# Substitutions in a minibinder against an IrrE N-terminal-like domain-containing protein

The target is an IrrE N-terminal-like domain-containing protein from Acidobacteriota.

Target sequence: MFSDPLVTKLADFVRSVGIGVEACSIDWKSRFPGLDIRQGAVLVDESRLLHPGNILHEAGHIAVHDPVRRCEPKFSPTKGEEMSALAWSYAAAMHLGLGAELVFYPGSFTGWATALVENFVEGRYLGVPLLQRYGMAVEPRLAAERGVQPFPHMLRWVR

Starting binder sequence: DDDDDDDDRRRRRRERFFRILFRFQRELRRLRRRHDRGGDDDIRRFARRLRRRYKVYFGPDDDMDPEELELLAESIVDYYIYRRDRR

Predicted starting complex, target first:
Amino acid sequence: MFSDPLVTKLADFVRSVGIGVEACSIDWKSRFPGLDIRQGAVLVDESRLLHPGNILHEAGHIAVHDPVRRCEPKFSPTKGEEMSALAWSYAAAMHLGLGAELVFYPGSFTGWATALVENFVEGRYLGVPLLQRYGMAVEPRLAAERGVQPFPHMLRWVR
Amino acid sequence: DDDDDDDDRRRRRRERFFRILFRFQRELRRLRRRHDRGGDDDIRRFARRLRRRYKVYFGPDDDMDPEELELLAESIVDYYIYRRDRR
């Protein structure tokens, strides 16, 4: 299991929404230090994990990925999936009572983390229209009309 | 190693995608500062031109669904031009 309470909290949440999380050794080139995606599950090597928030980012990619393709051997998200996954990871951090910088940490997103934090803090939820297209969330301006809580509340966590 | 080259190309395109996205957002922010809400029709026409240009930057190598690109671009325009108020 995981020794860090934060890692445990993130993994437990991801499992609670139906996404597998497997503790293992990762000694190959992976998507992030200590993290990879296989067959619709997040692989975690805690001894190599540098940024625990990337657990939510990888889970977000699985959650928004086209269901037909979710378990393919090679994971290759589209740019739309990238945008919806980053919105998903923010919603997960908010749901867990954690800060936006958990998932938009310095250096993440090819150096655009500060711009992402600014946008989400100011209520510009980049990627939410795609989550809405997938039936997973509703943007704030439409939420009252539809009788639901607005993003960052999620109606469902998996596409 | 062919897989590594493909992954590197995707990372570079992703970095370019964010750069273009935030440039588009920055141009809209500047436009809004120069024009009050009273010029919304002119601002909307200009934002549509920028949106089309943004789509062209991705060209045939774009792995983004055109409908999804439209939704993202419209959302960004709507936020900066019409929806400051979360009410």

All structures and binding effects are computed rather than measured, and may be mistaken.

## Phe22Trp

Phe22, in the binder's first helix, lies against target Trp112, Ala115, Leu116 and Leu126. Phe22Trp — predicted call: much worse. The mutant cannot be placed reliably on the target, so its contacts are unknown. The larger indole ring may not fit this hydrophobic patch.

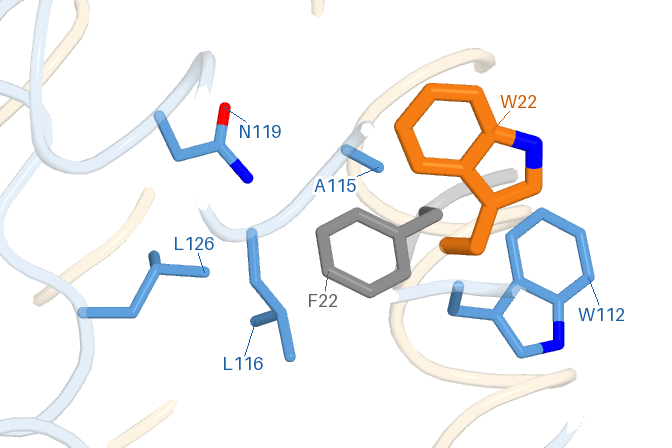
Phe22Trp near target Trp112, Ala115, Leu116 and Leu126, with the old side chain gray, the new one orange and target residues blue. Throughout, dashed lines are the polar contacts of just the one model drawn; only those that persist from model to model count as bonds in the text.

## Arg14Leu

Arg14, also in the first helix, rests against target Glu82 and forms a salt bridge with it. Arg14Leu, when placed in the starting design, shifts predicted binding strongly in a favorable direction. Leucine keeps the contact with Glu82 and adds target Thr110, while binder Met64 gains a contact with target Gly80. A compact nonpolar side chain probably serves this site better than a flexible, charged one that is costly to bury. This mutant becomes the current lead.

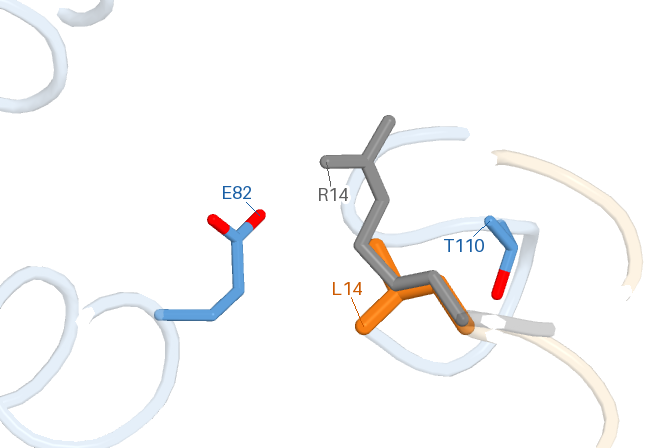
Arg14Leu with target Glu82 and Thr110.

## Glu67Arg

Glu67, in the binder's third helix, touches target Arg133 and pairs with its charge. Glu67Arg makes predicted binding essentially no different, and is not kept. The new arginine puts a like charge near Arg133, and the salt bridge from binder Arg29 to target Glu118 disappears. The reversal may be tolerated because binder Asp65 and Glu68 also pair with Arg133.

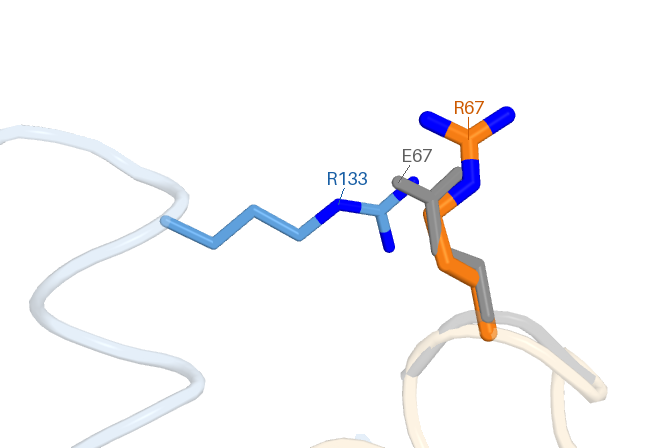
Glu67Arg with target Arg133.

## Arg29Tyr

Binder Arg29, in the first helix, forms a salt bridge with target Glu118 but also sits near the positive target Arg124. Arg29Tyr — predicted call: worse. Tyrosine lies against Arg124 and hydrogen-bonds to it, but the Glu118 pairing is gone, and binder Glu68 loses its close packing with target Arg133. The new contacts apparently do not offset these losses, and Arg29 stays.

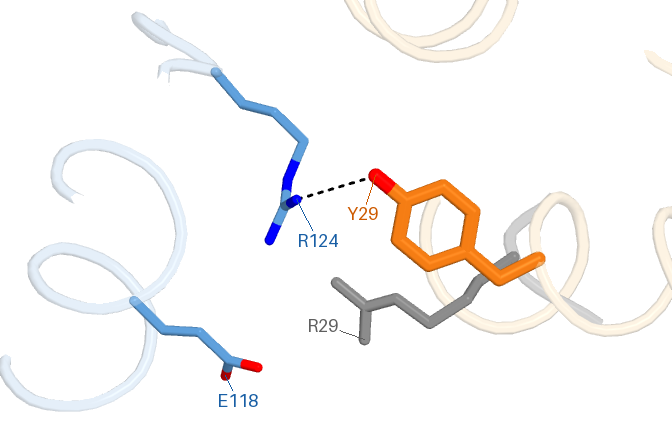
Arg29Tyr with target Glu118 and Arg124.

## Arg10Glu

In the current lead, Arg10 of the first helix only grazes target Ser76. Arg10Glu leaves predicted binding about where it was. Glutamate makes the same marginal contact, and binder Leu14 picks up target Lys79. The position seems too peripheral for its charge to matter much, and the substitution is not carried forward.

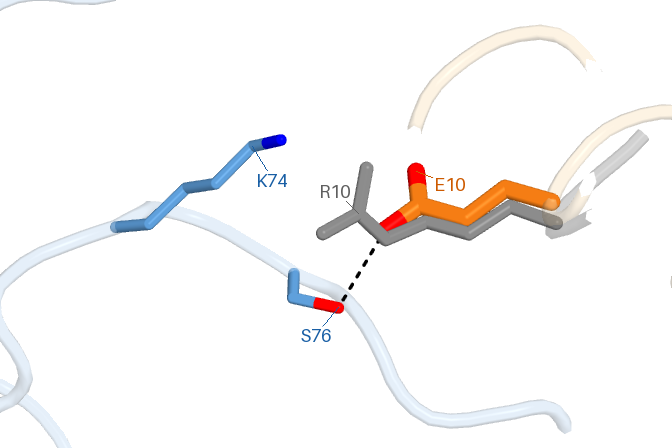
Arg10Glu with target Lys74 and Ser76.

## Asp63Leu

Asp63, in the loop before the binder's third helix, touches target Thr78 and engages target Lys79 through both a salt bridge and a backbone hydrogen bond. Asp63Leu makes predicted binding weaker. Leucine merely brushes those residues, and binder Arg29 loses its salt bridge to target Glu118. A hydrocarbon side chain cannot reproduce the polar interactions of aspartate, which likely explains the decline. The lead keeps Asp63.

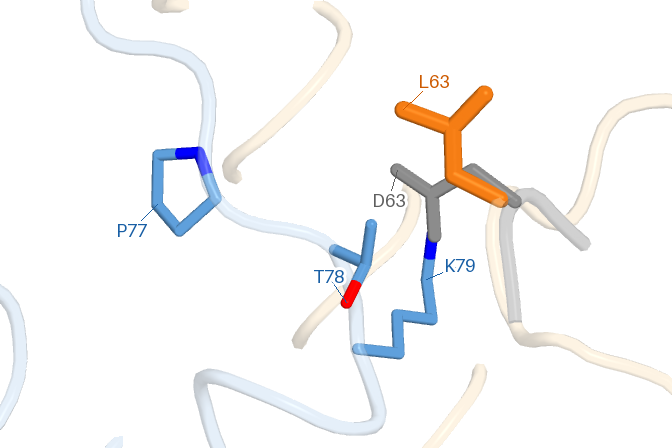
Asp63Leu with target Pro77, Thr78 and Lys79.

## Phe22Ile

This mutant returns to binder Phe22 and its contacts with target Trp112, Ala115, Leu116 and Leu126. Phe22Ile — predicted call: much worse. No dependable bound arrangement emerges, and the substitution is dropped. Isoleucine is hydrophobic but shorter and branched near the backbone, so it may fail to span the patch that the phenyl ring covers.

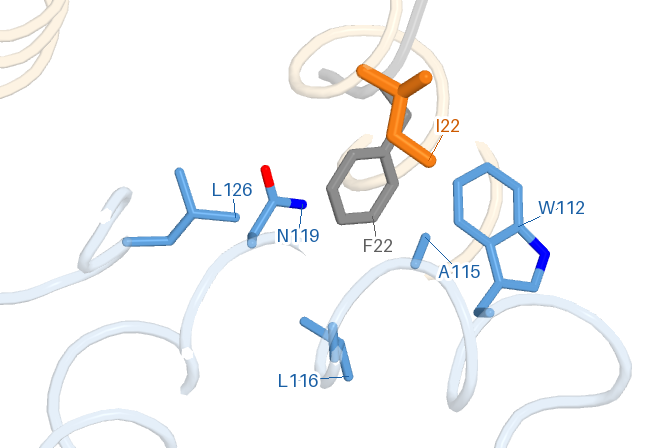
Phe22Ile with target Trp112, Ala115, Leu116 and Leu126.

## Phe18Met

Binder Phe18, one helical turn from Phe22, sits among target Met83, Leu86, Phe109 and Trp112. Phe18Met, when placed in the current lead, moves predicted binding sharply in an unfavorable direction. Methionine retains Trp112 and reaches Leu116, but gives up the rest of the pocket. Binder Leu14 also loses target Thr110, and binder Phe17 loses target Lys79. The aromatic ring, which is retained, probably both fills the pocket and seats the surrounding helix.

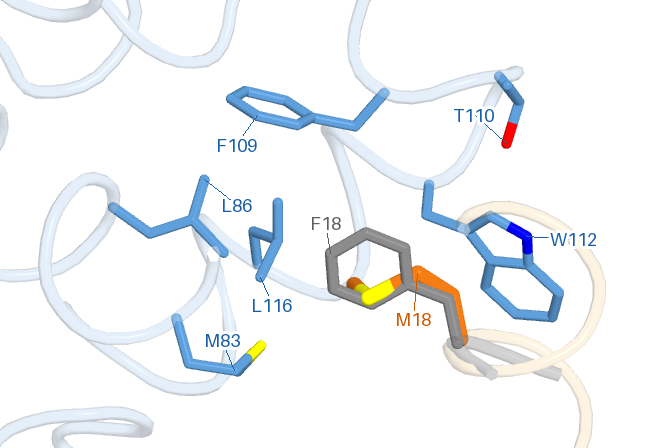
Phe18Met with target Met83, Leu86, Phe109, Trp112 and Leu116.

## Phe22Met

Here a flexible side chain replaces the binder ring that contacts target Trp112, Ala115, Leu116 and Leu126. Phe22Met makes predicted binding far weaker, and the mutant's position on the target is again uncertain. With tryptophan, isoleucine and methionine all faring badly, the site appears to need the size and flat shape of phenylalanine, beyond hydrophobicity alone. Phe22 stays.

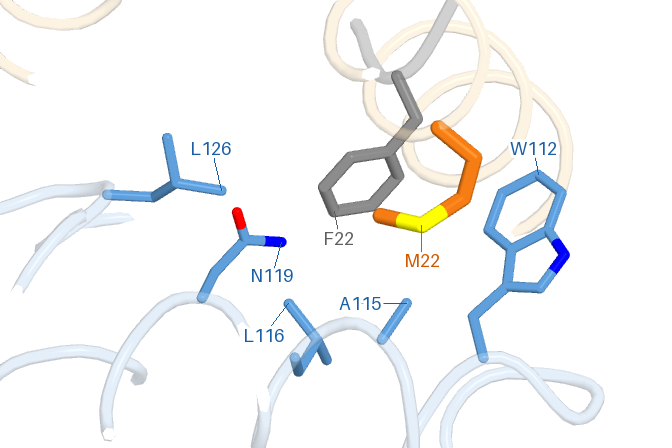
Phe22Met with target Trp112, Ala115, Leu116 and Leu126.

## Arg86Leu

Arg86, in the binder's C-terminal tail, has no persistent contact with the target. Arg86Leu — predicted call: no real difference. Leucine finds no lasting partner either, as is plausible for a position outside the interface. The lead is unchanged.

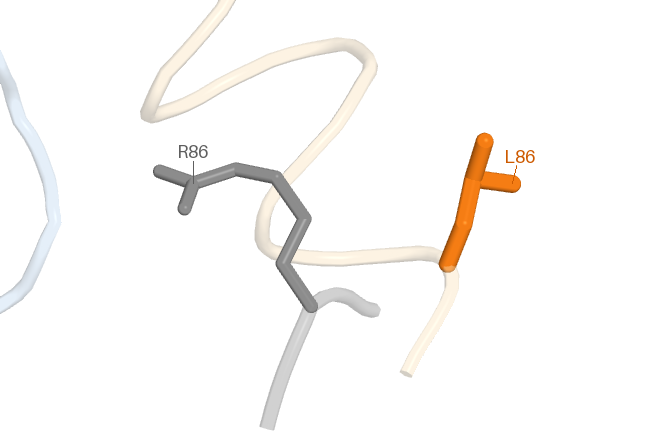
Arg86Leu, with the old binder laid onto the new pose and no target residue near enough to be drawn.

## Gln25Leu

Gln25, in the binder's first helix, hydrogen-bonds to target Asn119. Gln25Leu, when placed in the current lead, shifts predicted binding very unfavorably and is rejected. Leucine contacts target Leu126 instead, and binder Leu14 loses target Thr110. The amide pairing may hold the helix in register beside the hydrophobic patch, something an extra nonpolar contact does not replace.

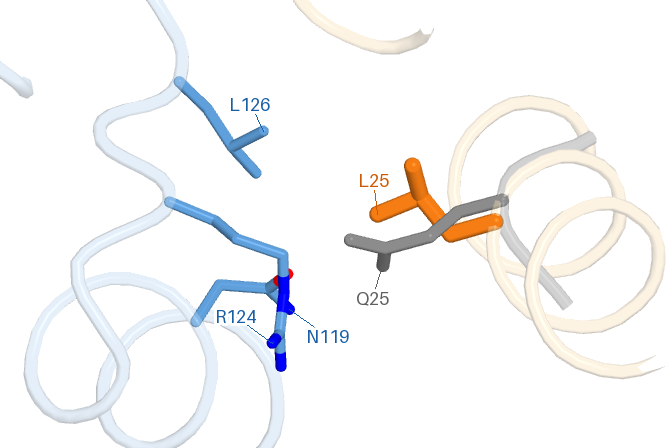
Gln25Leu with target Asn119, Arg124 and Leu126.

## Leu72Tyr

Leu72, in the binder's third helix, rests against target Met83. Leu72Tyr makes predicted binding weaker. Tyrosine touches target Gly80, Met83, Gly127, Pro129 and Leu130, and hydrogen-bonds to the Gly80 backbone. However, binder Asp65 loses its salt bridge to target Arg133, binder Glu68 loses its packing there, and binder Arg29 no longer pairs with target Glu118. The bulky ring may gain its contacts by displacing neighboring ones, and the lead keeps leucine.

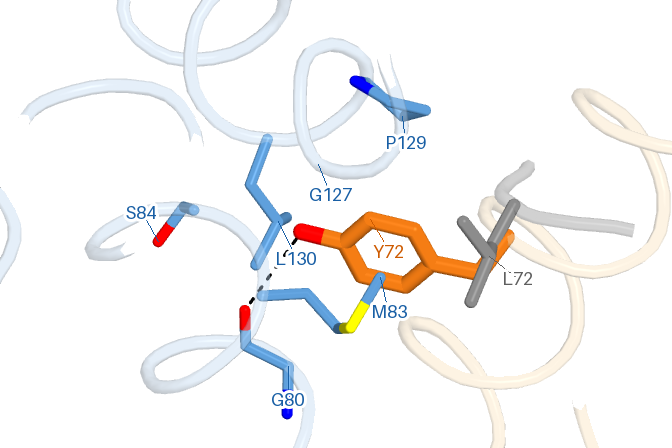
Leu72Tyr with target Gly80, Met83, Gly127, Pro129 and Leu130.

## Asp78Arg

Asp78, farther along the binder's third helix, forms a salt bridge with target Arg141. Asp78Arg — predicted call: better. The new arginine lies against Arg141 despite their like charges. Binder Tyr54 and Phe58, in the second helix, now reach target Lys79, while the binder's Leu14, Met64 and Ile76 lose the target's Thr110, Gly80 and Leu126, respectively. Arginines can stack through their flat guanidinium groups, and the binder may settle differently, but the contacts do not clearly explain the gain. This mutant becomes the current lead.

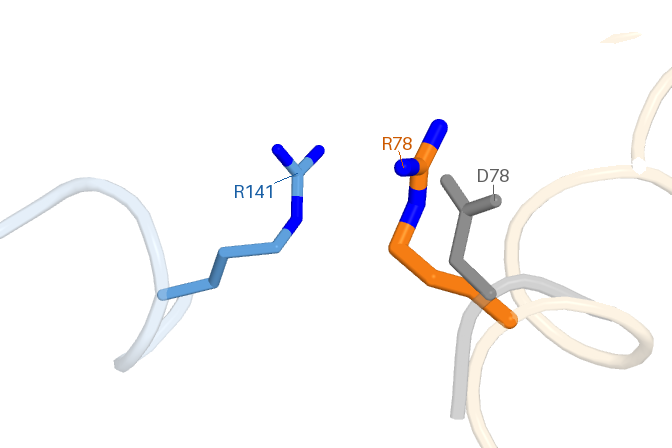
Asp78Arg with target Arg141.

## Glu68Leu

Glu68, in the binder's third helix, lies against target Leu130, Arg133 and Tyr134, with a salt bridge to Arg133 and a hydrogen bond to Tyr134. Glu68Leu shifts predicted binding steeply for the worse. Leucine keeps only Leu130. Binder Leu72 and Ile76 gain target Pro129 and Leu126, respectively, but binder Leu71 loses Arg133, binder Tyr54 loses target Lys79, and the salt bridge from binder Asp63 to Lys79 breaks. The carboxylate likely anchors this end of the helix, and it is retained.

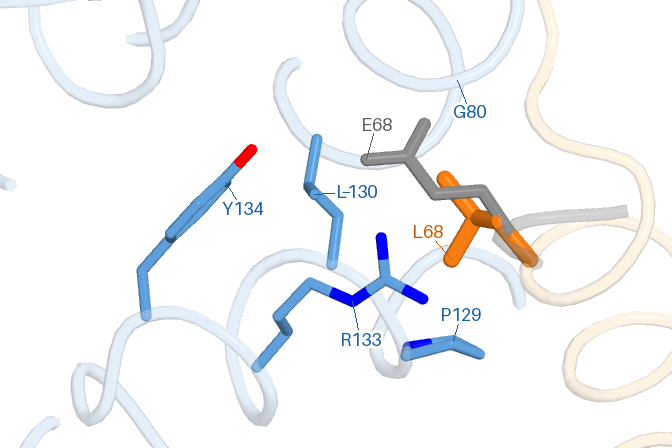
Glu68Leu with target Leu130, Arg133 and Tyr134.

## Arg78Lys

In the current lead, binder Arg78 lies alongside target Arg141. Arg78Lys makes predicted binding much weaker, leaving no trustworthy model of the complex. Positive charge alone therefore does not seem to account for arginine's advantage over aspartate. Lysine may bring the repulsion without a flat group to stack against Arg141, so Arg78 stays.

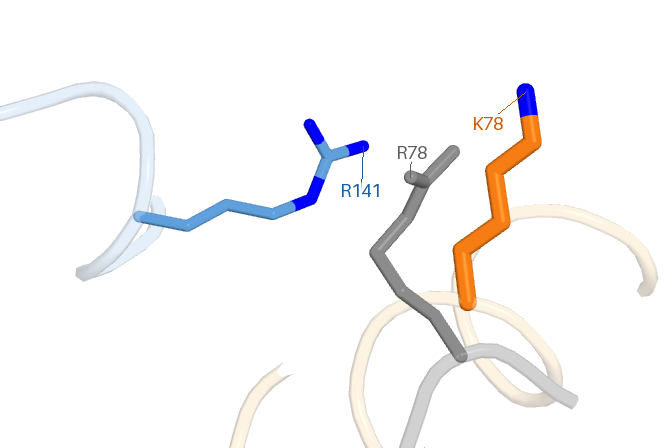
Arg78Lys with target Arg141.

## Asp7Glu

Asp7, early in the binder's first helix, forms a salt bridge with target Lys29 in the current lead. Asp7Glu — predicted call: much worse. Glutamate holds no stable target contact, and target Lys79 loses both its contact with binder Tyr54 and its salt bridge with binder Asp62. The extra methylene may misplace the carboxylate, although the contacts only partly explain so large an effect. The substitution is not kept.

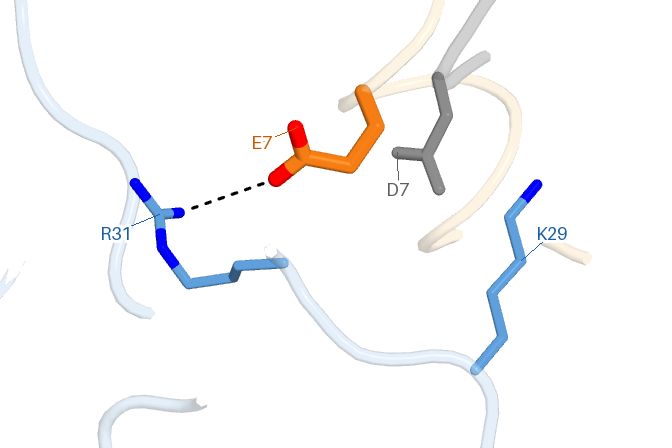
Asp7Glu with target Lys29 and Arg31.

## Final design

The best design carries Arg14Leu + Asp78Arg. It is predicted to bind far better than the starting design, and its interface is modelled with confidence.

Final binder sequence: DDDDDDDDRRRRRLERFFRILFRFQRELRRLRRRHDRGGDDDIRRFARRLRRRYKVYFGPDDDMDPEELELLAESIVRYYIYRRDRR

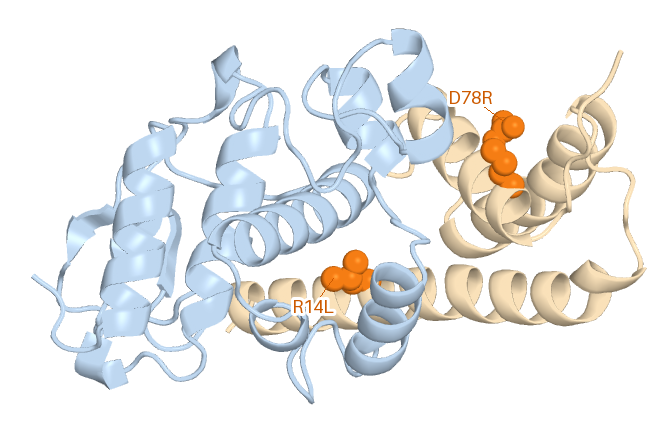
The whole final complex, with the target pale blue, the binder pale orange, and the Arg14Leu and Asp78Arg side chains as orange spheres.

## What the predictions favor for this target

The predictions favor a hydrophobic core supplied by the binder's first helix. Phenylalanine is preferred at binder position 18, against target Leu86, Phe109 and Trp112, and at position 22, against target Trp112, Ala115, Leu116 and Leu126. Leucine suits binder position 14, beside target Glu82, better than arginine, and suits position 72, against target Met83, better than tyrosine.

Around this core, they favor specific polar partners: binder Gln25 for target Asn119, Glu68 for target Arg133 and Tyr134, Asp7 for target Lys29, Asp63 for target Lys79, and Arg29 for target Glu118. Arginine is the best of the residues tried at binder position 78, facing target Arg141. Binder positions 10, 67 and 86 each tolerate the one substitution tested.

The changes to avoid are replacing the core phenylalanines, trading those polar partners for nonpolar or aromatic side chains, and adding bulk at binder position 72. Even the conservative Asp7Glu and Arg78Lys are predicted to cost heavily, which suggests that side-chain length and shape matter as well as charge.